# Designing a minibinder for ribosomal protein bS6

The target is small ribosomal subunit protein bS6 from Bacteria candidate phyla.

Target sequence: MKYEIMAIYKNDLGEEGAANLSKKMQEIITSLGAKVVETNFWGRRKFAYEINHSTEGFYDVISIECESSIVAKLRVKLNLLSGLVRYLITAQK

Starting binder: MSEIEKFLNSLSPEERKKVLKAAYKVLKELLKTSKDKEKIYMIIMELASLDKDYGKEFGIEFGDV

The two are predicted to dock like this:
């Protein structure tokens, strides 16, 4: 089953800090038995509205392949990840 | 307050649900074909942040950390 994760990282991490968090995201994904298919680190973007007291943040898009049961486990890990502001996990089918 | 939030807040609860349902259906289709996925994702993210559980019917899992 294919999923796409879109993540927003805190602006104050800076480019290098956000890139490191992106690597941490990929490590979490693989540790749960999911496969990272493609990554696309979009970098800093402005928001149309304030998120976590900021109007900017870093966008990261990660395509993964896993059993649907992995998604709930992934959410638990992501909800505890320092530096992550928001995320979407979208089923690709 | 964003323009999307202002618009949704101007609607009745029934109108709001109808708009969100139609929006998610269209936005998911656009994700399959659009060359500008960034804008599509930002709109989905904003809608999901305004009504956190409704997107699940459309295969969208949202997290606000």
């Amino acid at each position: 089953m294919k999923y796409e994760i879109m993540a927003i990282y805190k602006n104050d991490l800076g480019e290098e800090g956000a890139a490191n968090l992106s690597k941490k995201m990929q490590e979490i994904i693989t540790s749960l038995g999911a496969k990272v298919v493609e990554t696309n680190f979009w970098g800093r973007r402005k928001f149309a509205y304030e998120i976590n007291h900021s109007t900017e943040g870093f966008y990261d898009v990660i395509s993964i392949e896993c059993e649907s049961s992995i998604v709930a486990k992934l959410r638990v890990k992501l909800n505890l990840l320092s530096g992550l502001v928001r995320y979407l996990i979208t089923a690709q089918k | 307050m964003s323009e999307i939030e202002k618009f949704l807040n101007s609607l009745s609860p029934e109108e709001r649900k109808k708009v969100l349902k139609a929006a998610y259906k269209v936005l998911k289709e656009l994700l399959k074909t659009s060359k500008d996925k960034e804008k599509i994702y930002m709109i989905i993210m904003e809608l999901a942040s305004l009504d956190k559980d409704y997107g699940k019917e459309f295969g969208i899992e949202f997290g606000d950390v």

All structures and effects on binding described here are computed, and none has been tested experimentally.

## The third helix and the edge strand

The first candidate makes E38W and A48W in the binder's third helix. E38 lies against the target's W42 and forms a salt bridge with its R45, while A48 only grazes target L88. Swapping in these tryptophans is predicted to leave a far weaker binder. No reliable pose emerges; lost charge pairing and added bulk are both plausible causes.

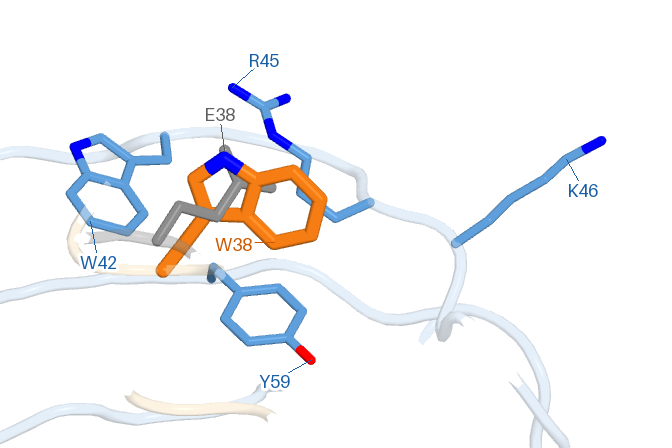
E38W near target W42, R45, K46 and Y59, with the old side chain gray, the new one orange and target residues blue. Each close-up shows one of several predicted models, with close polar atoms joined by dashes; the text goes by what most predictions agree on, which may be fewer bonds.

Next come K37Y and G59L. Binder K37 brushes the target's E4 and W42, and G59, in a loop, makes a backbone hydrogen bond with target A91. Think of the pair as a large downgrade to predicted binding. The binder has no well-defined placement, so the cause stays open.

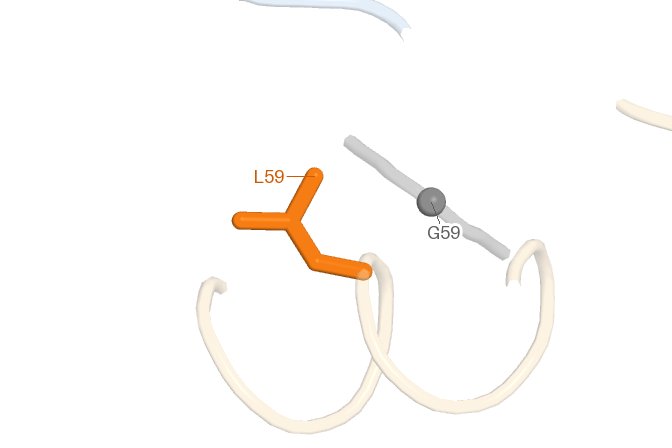
G59L laid onto the earlier design's pose, with no target residue close enough to draw.

K52P changes a fourth-helix residue with no lasting target contact, and E61Y changes the binder's edge strand, where E61 salt-bridges to target R75 and pairs its backbone with I89. With both in place, predicted binding rises, and this becomes the running best. Y61 keeps the backbone bond and packs against target V71, R75 and I89, while binder I60 gains contact with L88. A ring covering nonpolar surface probably outweighs an exposed salt bridge, though P52 may contribute without touching the target.

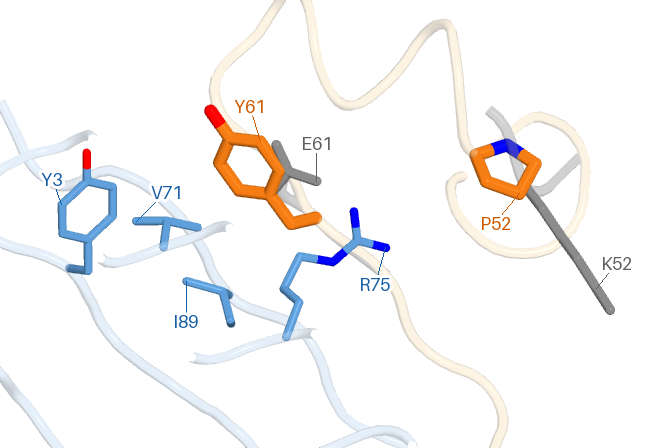
E61Y and K52P, with target Y3, V71, R75 and I89.

The following candidate combines K28H and M45A. K28, in the second helix, sits at the fringe of target A91, whereas M45 nestles among the target's M6, I8, R86, Y87 and L88. Set against the running best, its modelled binding is far inferior. H28 hydrogen-bonds to the A91 backbone, but A45 only skims R86 and L88. The likely cost is a hollow where methionine filled a largely hydrophobic patch.

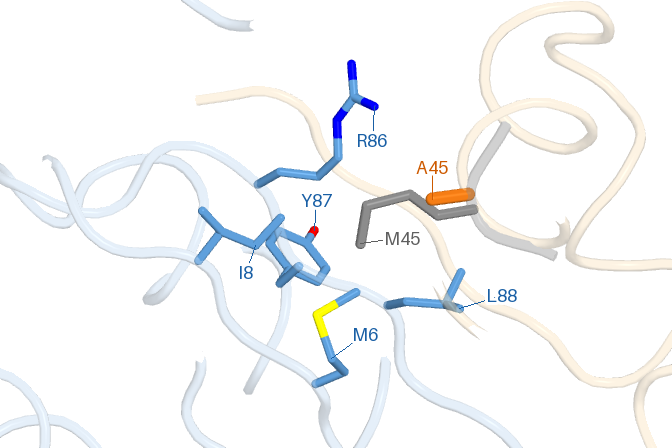
M45A among target M6, I8, R86, Y87 and L88.

E38Y, K56Y, F62W and G63V arrive together. E38 pairs with target R45, and K56 sits near the like charge of target R75. In the strand, F62 packs against the target's R86 and bonds through its backbone to R75, while G63 pairs with the Y87 backbone. In silico, affinity declines steeply. With no dependable pose, I cannot assign the loss to any one substitution.

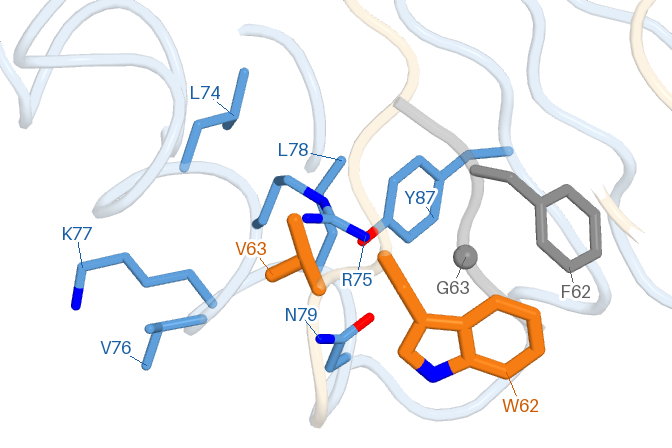
G63V and F62W laid onto the earlier pose, with target L74 through N79 and Y87.

K37F, E38Y, Y41L and M42R rework the third helix. K37 and E38 adjoin target W42; Y41 hydrogen-bonds to target E4 and packs against E4, M6 and L88; M42 rests on target F47 and Y59. In this model, the set appears to leave the binder much worse at binding. The complex is poorly defined, though removing the polar anchors at binder positions 38 and 41 could be responsible.

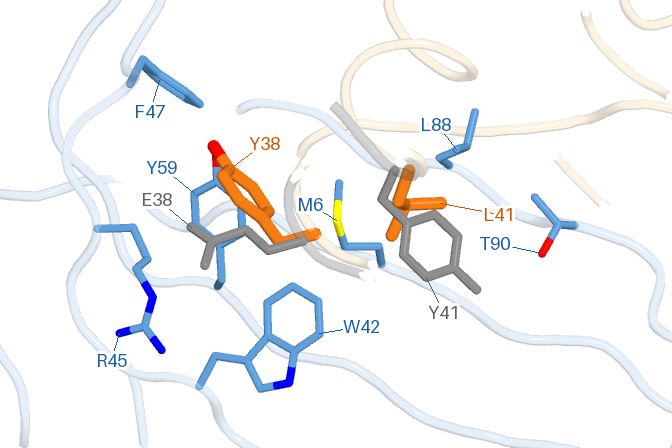
E38Y and Y41L laid onto the earlier pose, with target M6, W42, R45, F47, Y59, L88 and T90.

Another candidate carries K37L, I44L, S49M and F62N. K37 and S49 lightly touch the target's W42 and R86 respectively, I44 packs against its L88, and F62 covers its R86. Swapping these in is expected to leave a much weaker binder. No trustworthy pose results. Losing the ring at position 62 is one suspect, but nothing isolates it.

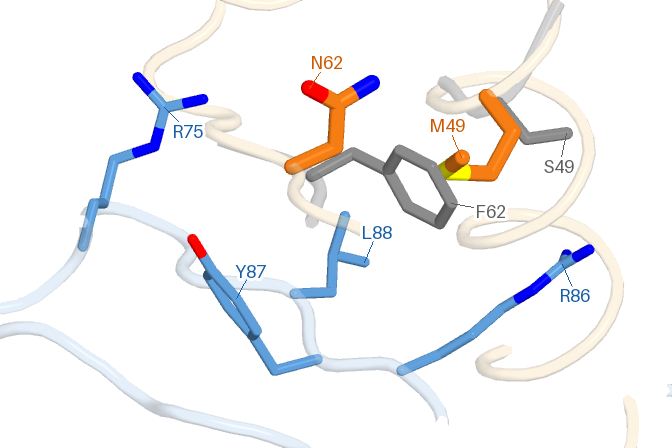
F62N and S49M, with target R75, R86, Y87 and L88.

K56E and Y61W both border target R75: K56 brings a positive charge close to it, and Y61 packs against it, V71 and I89. Think of these as neutral for predicted binding; the running best stands. E56 forms a salt bridge with R75, and W61 extends its packing to target Y3 and A91. The contacts look favorable and don't explain why nothing is gained.

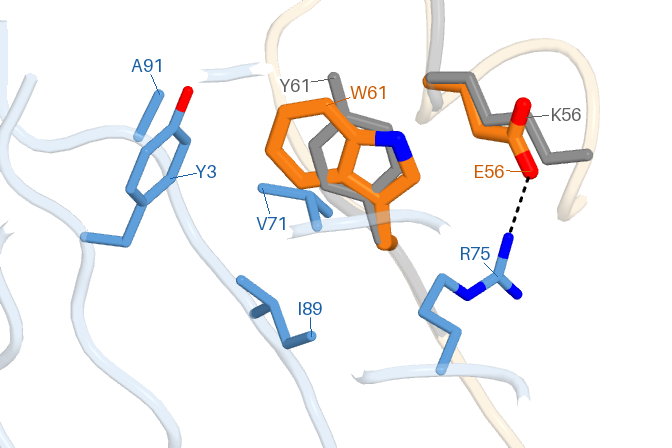
Y61W and K56E, with target Y3, V71, R75, I89 and A91.

Y41M, M45Q, Y61K and F62I span helix and strand. Y41 and M45 share the target's M6 and L88, while Y61 and F62 lie on its R75 and R86 respectively. With these substitutions in place, computed binding falls sharply. The pose is uncertain, but stripping aromatic rings, making position 45 polar and putting lysine beside an arginine could each hurt.

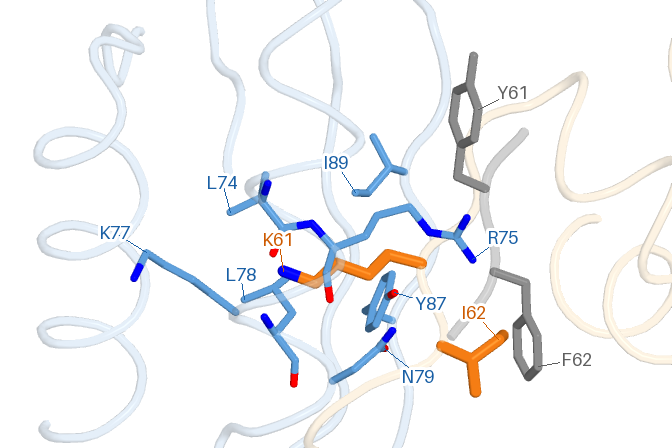
Y61K and F62I laid onto the earlier pose, with target L74, R75, K77, L78, N79, Y87 and I89.

E38Y and F62W are now tried as a pair, replacing the binder's salt-bridge partner for target R45 and its ring on target R86. Against the running best, predicted binding proves far inferior. W62 keeps the phenylalanine's contacts, and Y38 packs against target W42, R45 and Y59 but cannot form the salt bridge. Binder K37 picks up E4 and W42, while I60 leaves L88. I suspect the missing acid, since every candidate replacing E38 fares badly, though always alongside other substitutions.

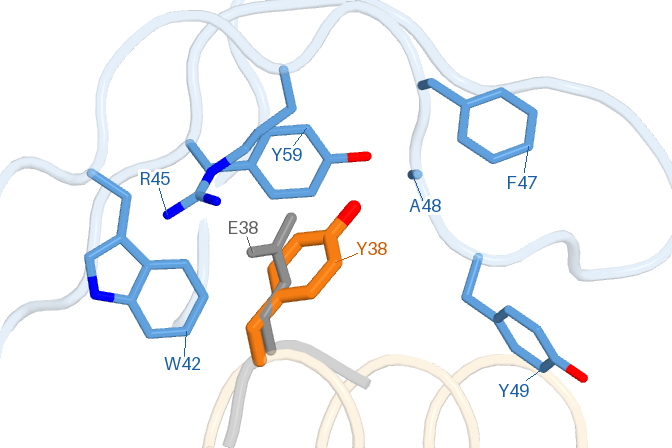
E38Y beside target W42, R45, F47, A48, Y49 and Y59.

## The polar rim and the helical scaffold

The next candidate has K37R, M42D, I44L and Y54E. K37 grazes target W42, M42 packs against target F47 and Y59, I44 rests on target L88, and Y54 makes no persistent contact. In silico, affinity improves, and all four substitutions enter the running best. R37 forms a salt bridge with target E4, D42 hydrogen-bonds to Y59, L44 stays on L88, and E54 remains clear of the target. Well-matched polar partners seem to suit this rim, although the credit cannot be divided.

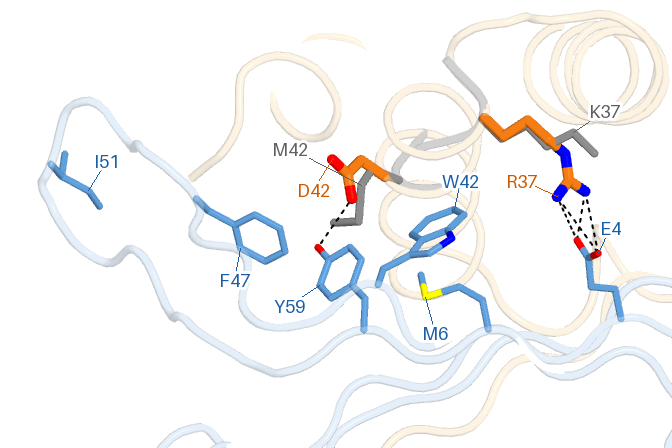
M42D and K37R, with target E4, M6, W42, F47, I51 and Y59.

L31E changes a second-helix residue that just reaches target T90, and D64N changes the strand's salt-bridge partner for target R86. In this model, they appear to leave the binder far worse at binding. E31 lands near the target's acidic E4, N64 only brushes V85 and R86, and binder L44 loses its packing on L88. Repulsion at one site and lost attraction at the other probably add up.

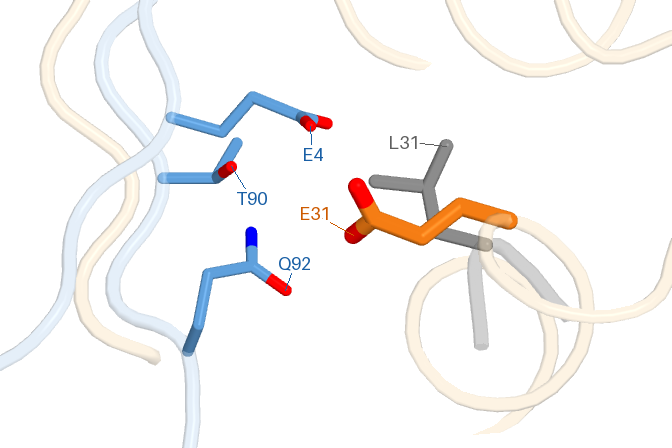
L31E near target E4, T90 and Q92.

L20A, in the second helix, and D51E, in a loop, alter residues with no stable target contact. Swapping them in is predicted to leave a stronger binder, and both are carried into the running best. Neither new side chain engages the target, and binder I60 loses its contact with L88. The contacts don't account for the gain, which may come through the binder's own fold.

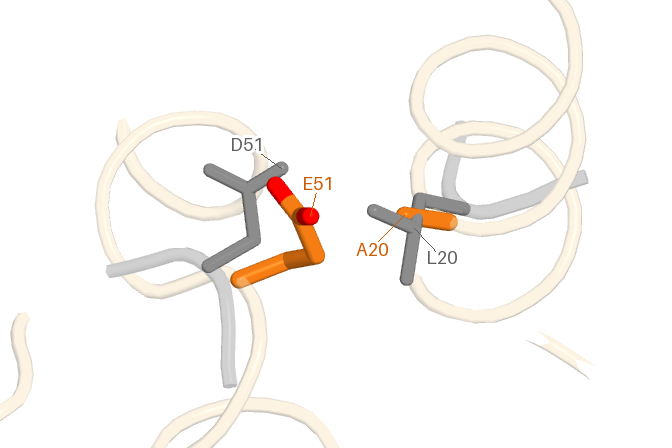
L20A and D51E, with no target residue close enough to draw.

## The ends of the strand and their neighbors

R37N and Y41V replace the binder's polar links to target E4. They come with G63Q, where the backbone pairs with target Y87, and V65I, where valine packs against target N79, L84 and Y87 and pairs with the V85 backbone. Think of this set as a major downgrade to predicted binding. Q63 and I65 add packing, but N37 merely skims target W42, and V41 keeps only M6 and W42. Binder Y61 also loses V71, and F62 its bond to R75. Releasing E4 and disturbing the strand likely outweigh the extra packing.

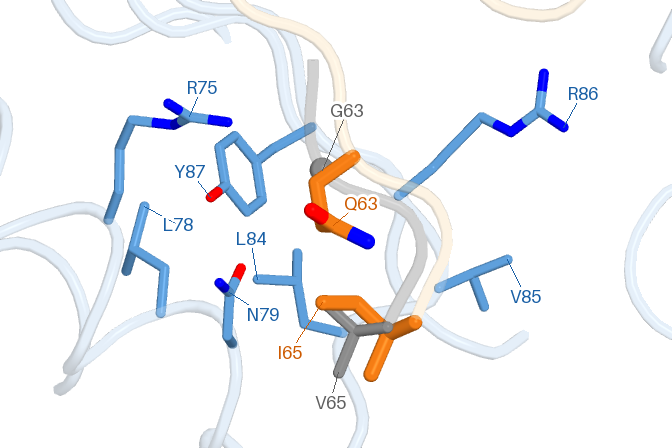
V65I and G63Q, with target R75, L78, N79 and L84 through Y87.

Y61E restores the starting glutamate where tyrosine covers target V71, R75 and I89, and V65Y enlarges the terminal residue tucked against target N79, L84 and Y87. With both in place, modelled binding drops steeply. E61 regains the R75 salt bridge but gives up packing on V71 and I89. Y65 moves to target L80, L81 and S82, and binder D64 touches R86 without its salt bridge. Tyrosine may be too large for the valine's niche, compounding the loss of the ring at 61.

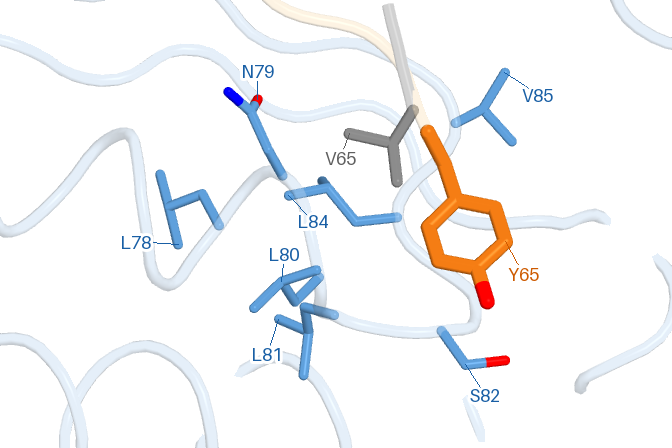
V65Y near target L78 through S82, L84 and V85.

Y41M, E46D, D64L and V65T follow. Y41 hydrogen-bonds to target E4, E46 leans on target Y49, D64 pairs with target R86, and V65 bonds to the target's V85 backbone. Compared with the running best, computed binding is far inferior. M41 packs against target M6, W42 and V61 but loses E4 and L88, and L64 touches R86 without a charge to offer. T65 hydrogen-bonds to the L84 backbone but loses V85 and Y87. D46 gains a hydrogen bond to Y49, and binder D42 and I60 add packing, apparently too little to replace the lost anchors.

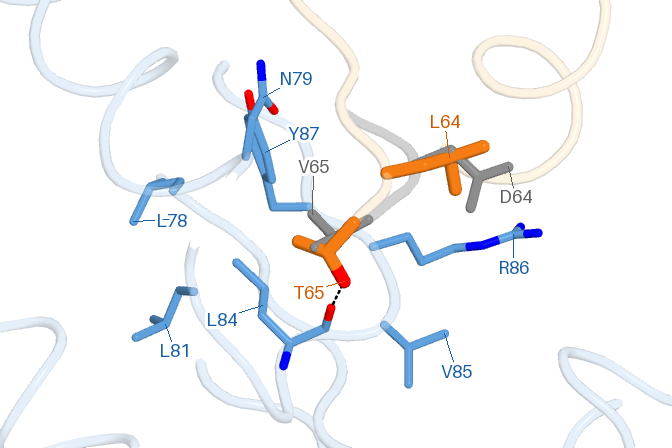
V65T and D64L, with target L78, N79, L81 and L84 through Y87.

K28V and G59N both concern target A91, whose backbone now hydrogen-bonds to the binder's K28 as well as G59. In silico, affinity declines, and the running best is retained. V28 loses touch with the target, while N59 keeps the backbone bond and adds packing on A91. The lost lysine bond may be the cost, or the loop may prefer glycine's flexibility.

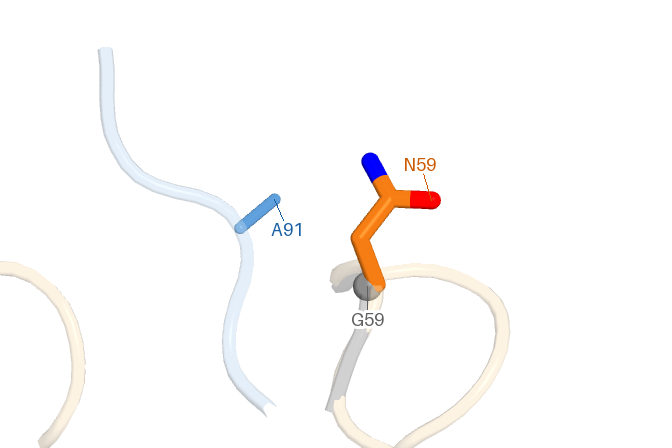
G59N beside target A91.

## What bS6 wants from a binder

The best design overall carries L20A, K37R, M42D, I44L, D51E, K52P, Y54E and E61Y. It is predicted to bind far better than the start, with a confidently modelled interface.

Final binder: MSEIEKFLNSLSPEERKKVAKAAYKVLKELLKTSKDREKIYDILMELASLEPDEGKEFGIYFGDV

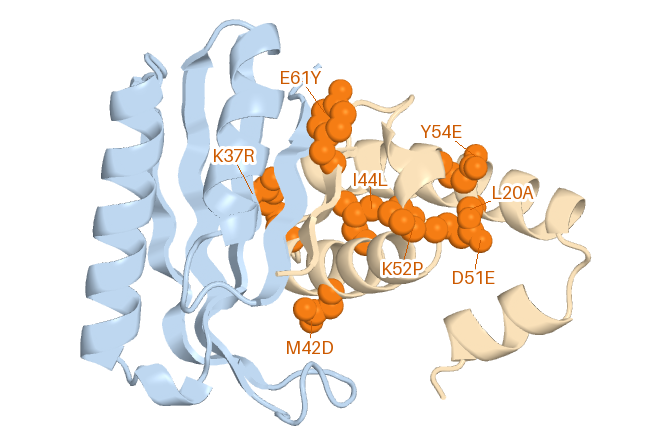
The final complex, with the target pale blue, the binder pale orange and side chains that differ from the start as orange spheres.

The predictions favor a helix lying across the target's sheet and a strand pairing along its edge, with binder positions 59, 61, 63 and 65 bonding to the backbones of target A91, I89, Y87 and V85. At the center, they favor hydrophobic bulk over target M6, I8 and L88, supplied by binder M45, Y41 and L44. Along the strand, they favor an aromatic residue at 61 over target V71, R75 and I89, phenylalanine at 62 and a compact valine at 65.

Around the rim, the preference is for complementary polar groups: binder R37 and the Y41 hydroxyl for target E4, E38 for R45, D42 for Y59, D64 for R86, and K28 for the A91 backbone.

The models argue against shrinking binder M45, replacing Y41, removing the acids at 38 and 64, placing an acid near target E4, or adding bulk at the glycines 59 and 63. These preferences come from grouped substitutions, so each is an inference, and extra contacts alone do not ensure better predicted binding.